Substitutions in a minibinder against a bacterial sugar-binding domain protein

The target was a sugar-binding domain-containing protein from Enterobacteriaceae, possibly a single domain of it, with this sequence: MAIVGIGAVSQQDDATIIRSGYISQGEQLMIGRKGAVGDILGYFFDAKGDVVTDIKIHNELIGLPLSALKTIPVRVGVAGGENKAEAIAAAIKGGYINALVTDQDTAAAILRS

The site combined an exposed strand edge with a largely hydrophobic surface on the neighbouring strands and helices. The starting binder was an 87-residue miniprotein: MSKKRNKLFIIFPIEDDDGEISYLVFVADLDDKDDKLKAYKIKDLKDLKPVEDDPDKATEYSEGVMDEKEKTNLKVAKKIVKLFKNQ

Modelled complex:
Amino acid sequence: MAIVGIGAVSQQDDATIIRSGYISQGEQLMIGRKGAVGDILGYFFDAKGDVVTDIKIHNELIGLPLSALKTIPVRVGVAGGENKAEAIAAAIKGGYINALVTDQDTAAAILRS
Amino acid sequence: MSKKRNKLFIIFPIEDDDGEISYLVFVADLDDKDDKLKAYKIKDLKDLKPVEDDPDKATEYSEGVMDEKEKTNLKVAKKIVKLFKNQ
């Protein structure tokens, strides 16, 4: 079983990689311009759940690659915040998580997105 | 024929009267036409694996014993599952 957080690109402060100081604001804006809506483990994906290509930081990440995550039978995303609704929906569409721990307000926001 | 890897779990943490956290788990098979969700109440997310492996042997948490907050969670979970069934 894997347990992961989900970051939202539309809120720069919510992306794990930006809070750690690993990428600049300029890099975050470019990632958003490529269509990224969220991240898991620092891998950015678009609204369809596809990993966004040609992102330099993806080659520098340490830990579990996103393809290895998908081989785990139970993949739990823990996410709260209505601003994360699009990123959560994309994570489910992409198959990176098949279990979501969230609250009612965030769940309602997913339905509106 | 079953596509076991197409299950979706929607999970709400619940605080009981003693302040302890448990989890209300709703599960659906995205390939089934059935609109019903199975519900389970677990104390630890590690217990999702028994539910995923053999849901028919796990003890269901019936709608008849749910409080109003839990029934609201069920309604929201049903709508989320429908959203992803129609992709």

All structures, and all judgments of stronger, weaker or unchanged binding, were computed rather than measured.

In the starting model, Phe9 and Ile11 on the binder's first strand formed backbone hydrogen bonds with target Asn98, Leu100 and Thr102. The binder's first helix rested on target Val74 and Val101, and its second lay across the target's helices. Each design was made from, and compared with, the best one so far, the incumbent.

The first design, Asn73→Arg in the binder's second helix, underperformed the start by a wide margin in silico. Asn73 had packed against target Gln104 and hydrogen-bonded to it, whereas the arginine variant could not be placed reliably. A short, neutral amide may fit beside Gln104 better than a long, charged side chain.

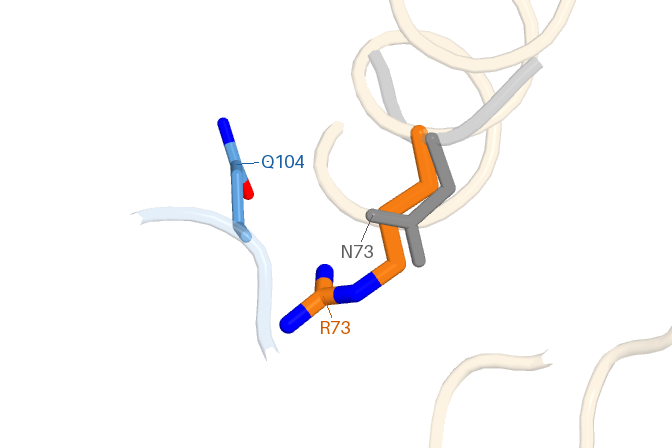
Asn73→Arg beside target Gln104, with the old side chain in gray, the new one in orange and the target residue in blue. Each close-up shows one of several predicted models, with close polar atoms joined by dashes; the text follows the consensus of the predictions, so the two can differ.

Lys79→Met, in the same helix, was predicted to be deleterious. The lysine had lain against target Leu111, presumably through its hydrocarbon stem. Methionine would ordinarily suit a leucine neighbour, but the model was too uncertain to show its contacts, so the value of lysine's charged tip was only an inference.

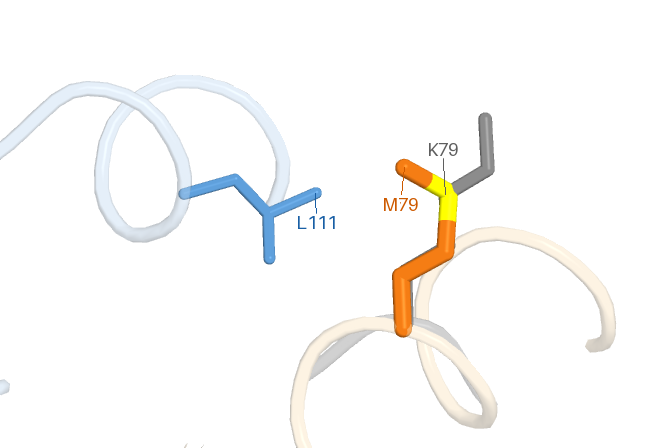
Lys79→Met with target Leu111.

With Phe84→Leu, near the binder's C-terminus in the second helix, predicted affinity was much lower. The ring had rested on target Ala89, Ile92 and Lys93, and no dependable arrangement emerged without it. Leucine is also hydrophobic, but probably could not cover this helical patch as a broad, flat ring did.

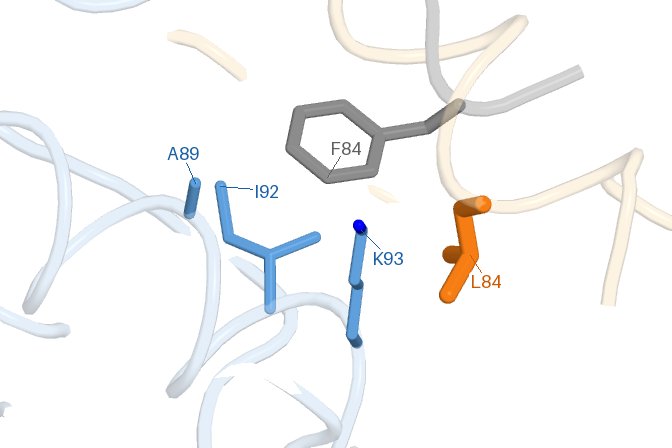
Phe84→Leu with target Ala89, Ile92 and Lys93.

Lys7→Arg, on the first strand, outperformed the starting design in silico. Both side chains are positive and both only grazed target Asn98, so the contacts did not explain the gain. This design became the incumbent, and Arg7 was carried forward.

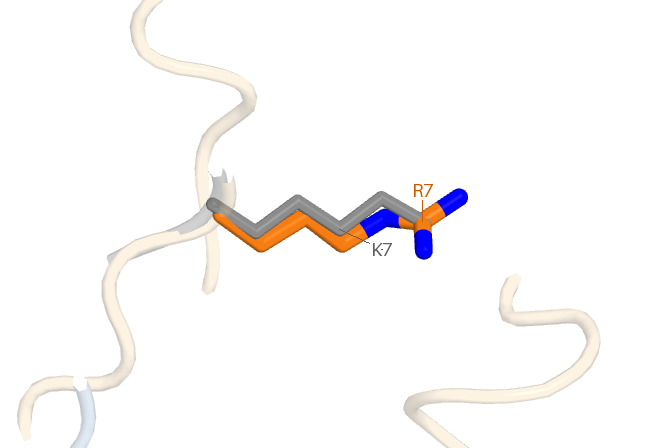
Lys7→Arg, with no target residue near enough to be drawn.

Pro13→Ile, further along that strand, was predicted to be severely damaging. Proline had contacted target Val101, while the isoleucine design had no reliable placement. Since proline's ring restricts the backbone, it may have held a local shape that hydrophobicity alone could not replace.

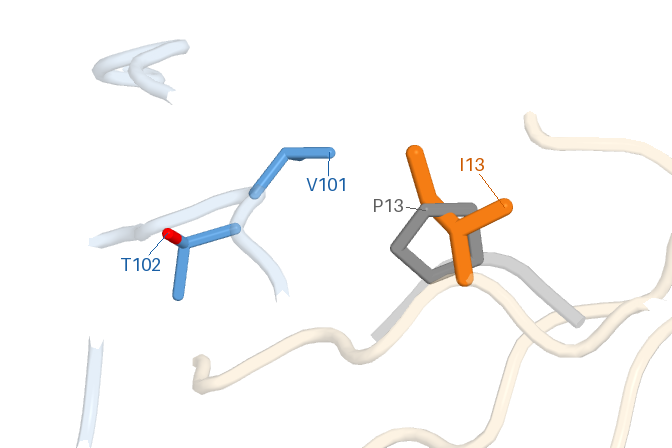
Pro13→Ile with target Val101 and Thr102.

Phe84→Leu was then tried on the Arg7 background, and its predicted affinity fell far below the incumbent's. Once more, the ring's packing against target Ala89, Ile92 and Lys93 gave way to an uncertain model. Arg7 did not compensate for the loss.

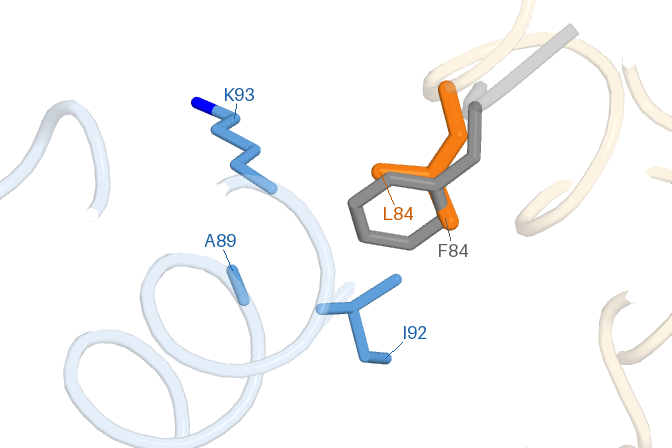
Phe84→Leu in the Arg7 design, with target Ala89, Ile92 and Lys93.

Ile10→Gln, on the first strand, underperformed in silico. Either residue made only glancing contact with target Leu100, but nearby binder Phe12 lost its contact with target Gln104. Branched residues such as isoleucine favor strands, so the substitution may have unsettled the segment that paired with the target.

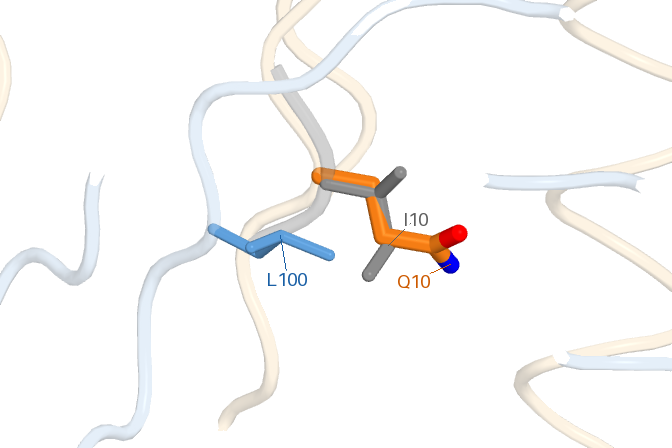
Ile10→Gln with target Leu100.

For Leu45→Met, in the first helix, predicted affinity was lower. Methionine kept the leucine's contact with target Val101 and also reached target Val76, while binder Leu8 lost a contact it had by then acquired with target Ile92. The longer reach brought no benefit, perhaps because a flexible methionine costs more to fix in place.

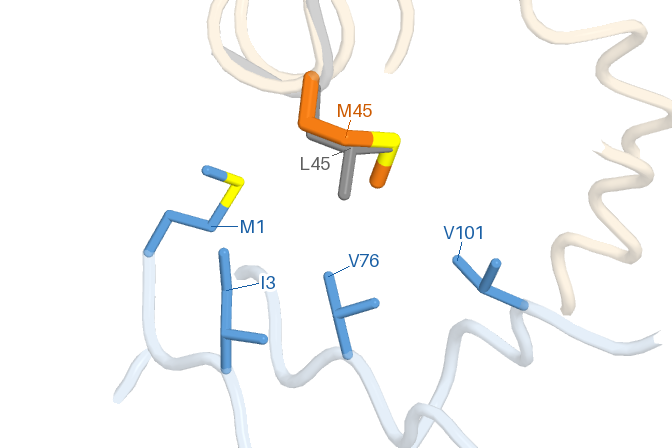
Leu45→Met with target Met1, Ile3, Val76 and Val101.

Leu8→Tyr, on the first strand, was predicted to be strongly deleterious. Leucine had touched both Ile92 and Asn98 of the target, and tyrosine retained only Asn98. A bulky ring with a polar hydroxyl was probably hard to accommodate so close to the strand pairing.

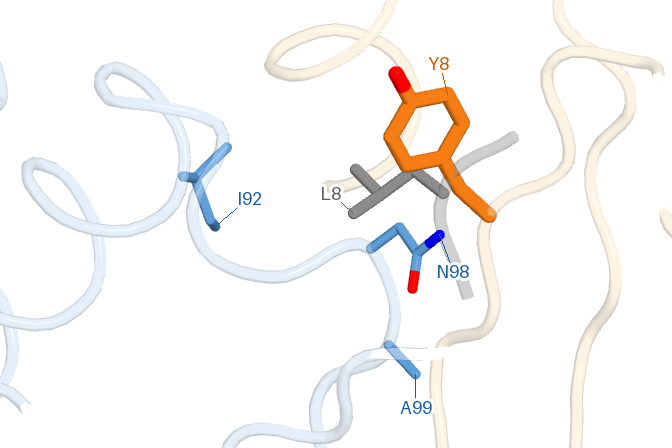
Leu8→Tyr with target Ile92, Asn98 and Ala99.

The Phe84→Val design greatly underperformed the incumbent in silico. No trustworthy model showed what replaced the ring's contacts with target Ala89, Ile92 and Lys93. Valine is smaller still than leucine and less suited to a helix, and likely left this patch poorly covered.

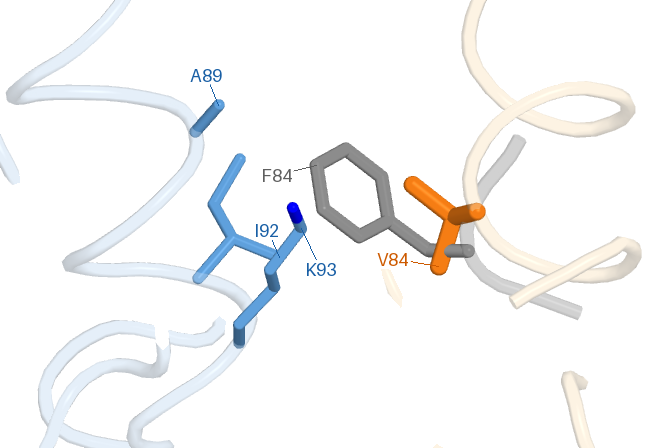
Phe84→Val with target Ala89, Ile92 and Lys93.

Val76→Tyr, in the binder's second helix, was predicted to be beneficial. Valine had reached only target Ala107, whereas tyrosine spread over Gln104, Ala107, Ala108 and Leu111. The small alanines plausibly left a shallow space on the target helix that an aromatic ring could fill. Tyr76 joined Arg7 in the incumbent.

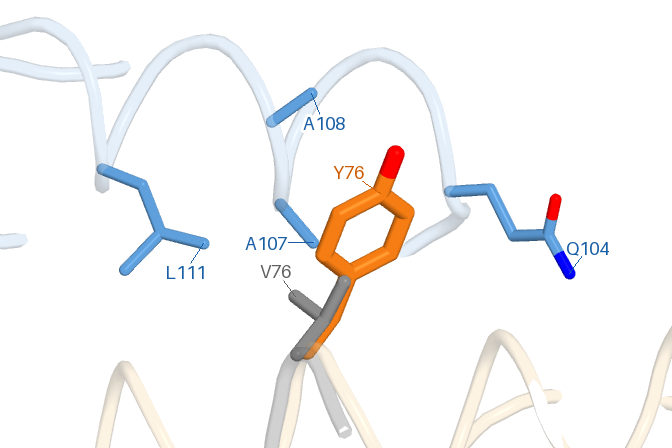
Binder Val76→Tyr with target Gln104, Ala107, Ala108 and Leu111.

With Thr72→Gln, one helical turn earlier, predicted affinity was higher. Both residues lay against target Gln104, so no new partner accounted for the difference. Glutamine is generally more comfortable in a helix than threonine, which may have helped. The incumbent now carried Arg7, Gln72 and Tyr76.

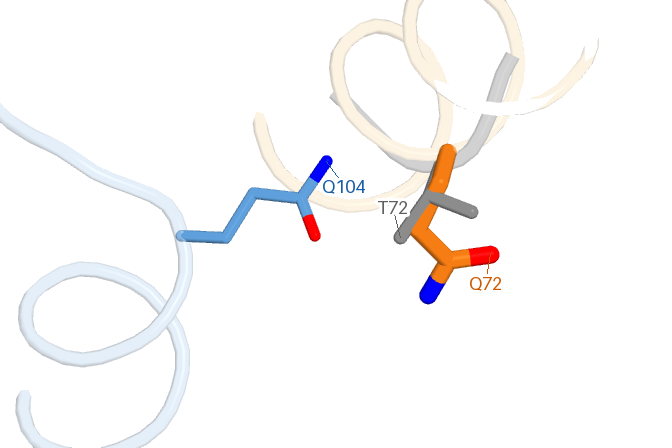
Thr72→Gln with target Gln104.

Lys79→Glu, a charge reversal in the second helix, underperformed in silico. Glutamate still met target Leu111, as lysine had. Taken with the methionine result, this suggested that the positive charge was useful, although no charged partner appeared among the contacts.

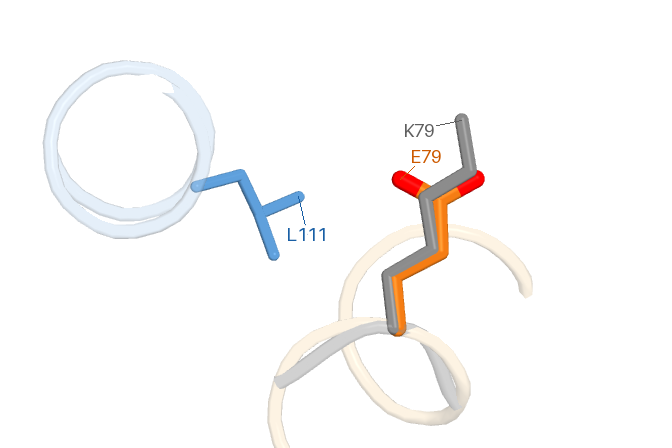
Lys79→Glu with target Leu111.

Gln72→Glu was predicted to be damaging. The contact with target Gln104 persisted, and binder Phe12 regained its own contact with that residue. Because glutamate and glutamine have nearly the same shape, the added negative charge or the loss of the amide was a likelier cause than packing.

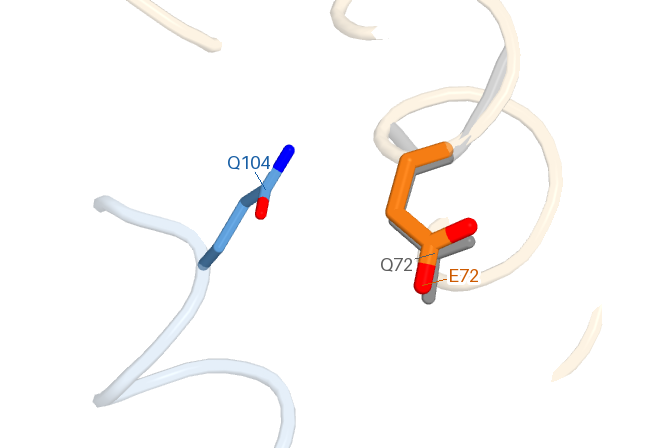
Gln72→Glu with target Gln104.

Back on the first strand, Leu8→Ile was predicted to be neutral, and the incumbent kept its leucine. Isoleucine held on to target Asn98 but not Ile92. Elsewhere, binder Phe84 gained target Asn98, while binder Pro13, Leu48 and Leu83 parted from target Val101, Val74 and Leu111, respectively. The Ile92 contact therefore seemed dispensable for an aliphatic residue of this size.

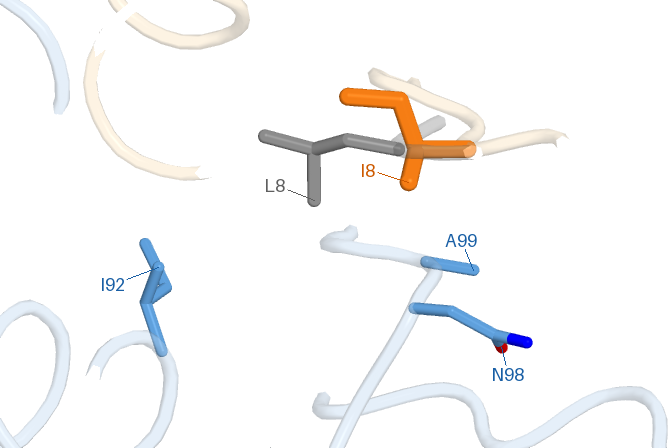
Leu8→Ile with target Ile92, Asn98 and Ala99.

Leu8→Phe gave a lower predicted affinity. The ring kept target Ile92 and Asn98 and added Ala99 and Leu100; meanwhile binder Phe12 gained target Gln104 and binder Leu83 lost target Leu111. Alongside tyrosine and isoleucine, this suggested that aromatic bulk suited the position poorly, even when it touched more of the target.

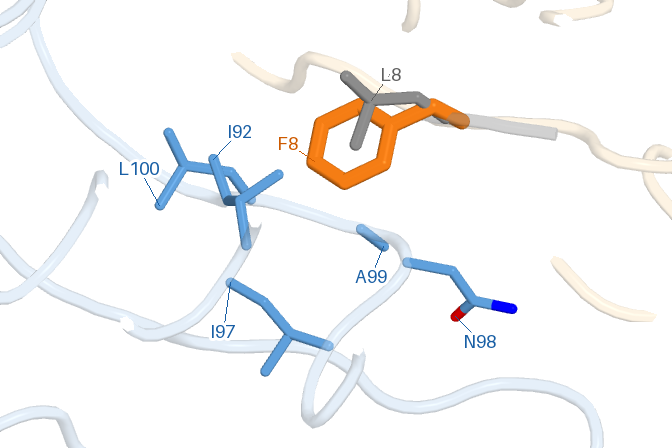
Leu8→Phe with target Ile92, Ile97, Asn98, Ala99 and Leu100.

Phe84→Trp, in the second helix, was predicted to be highly deleterious. Tryptophan retained target Ile92 but exchanged Ala89 and Lys93 for Ile88 and Ile110. Binder Leu8 also lost target Ile92, and binder Leu83 lost target Leu111. The larger ring apparently had to sit differently and disturbed its neighbours, so aromatic character alone was not enough.

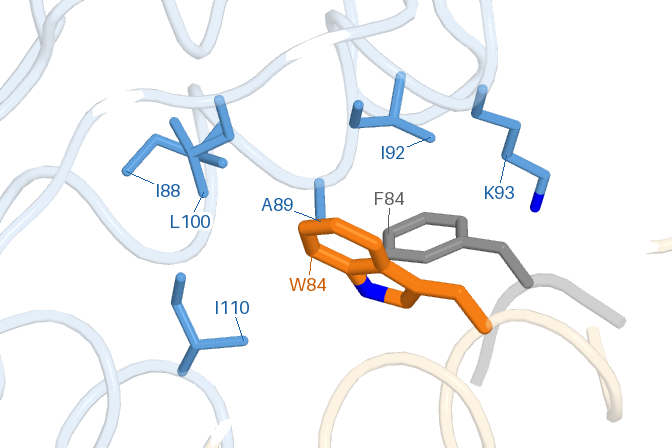
Phe84→Trp with target Ile88, Ala89, Ile92, Lys93, Leu100 and Ile110.

The best design overall combined Lys7→Arg, Thr72→Gln and Val76→Tyr. It far outperformed the start in silico, with a confidently modelled interface, and had this sequence: MSKKRNRLFIIFPIEDDDGEISYLVFVADLDDKDDKLKAYKIKDLKDLKPVEDDPDKATEYSEGVMDEKEKQNLKYAKKIVKLFKNQ

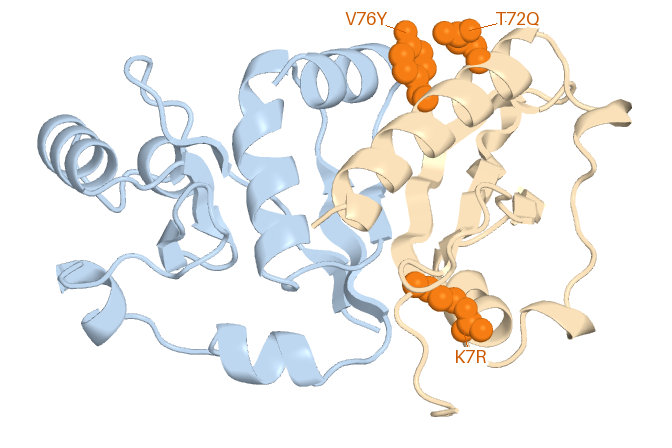
The whole final complex, with the target in pale blue, the binder in pale orange and the side chains that differ from the start as orange spheres.

The predictions favored a binder that paired a strand with the target's strand edge and covered the surface around it. The backbone of binder Phe9 and Ile11 supplied the pairing, supported by Phe12 against target Thr102, Asp103 and Ala107, although these positions were never varied. Nearby in the binder, the preferences were for leucine or isoleucine over an aromatic at 8, isoleucine over glutamine at 10, proline over isoleucine at 13, and leucine over methionine at 45. Arginine was favored at 7 for no evident structural reason.

On the binder's second helix, the predictions favored neutral amides at 72 and 73 facing target Gln104, tyrosine at 76 over target Ala107 and Ala108, and lysine at 79 beside target Leu111. Position 84 called for phenylalanine against target Ala89, Ile92 and Lys93, as both smaller and larger replacements sharply lowered predicted affinity. Also to be avoided were arginine at 73, methionine at 79 and glutamate at 72 or 79. A larger ring was predicted to be advantageous where small target residues appeared to leave room, but additional contacts alone were a poor guide to predicted binding.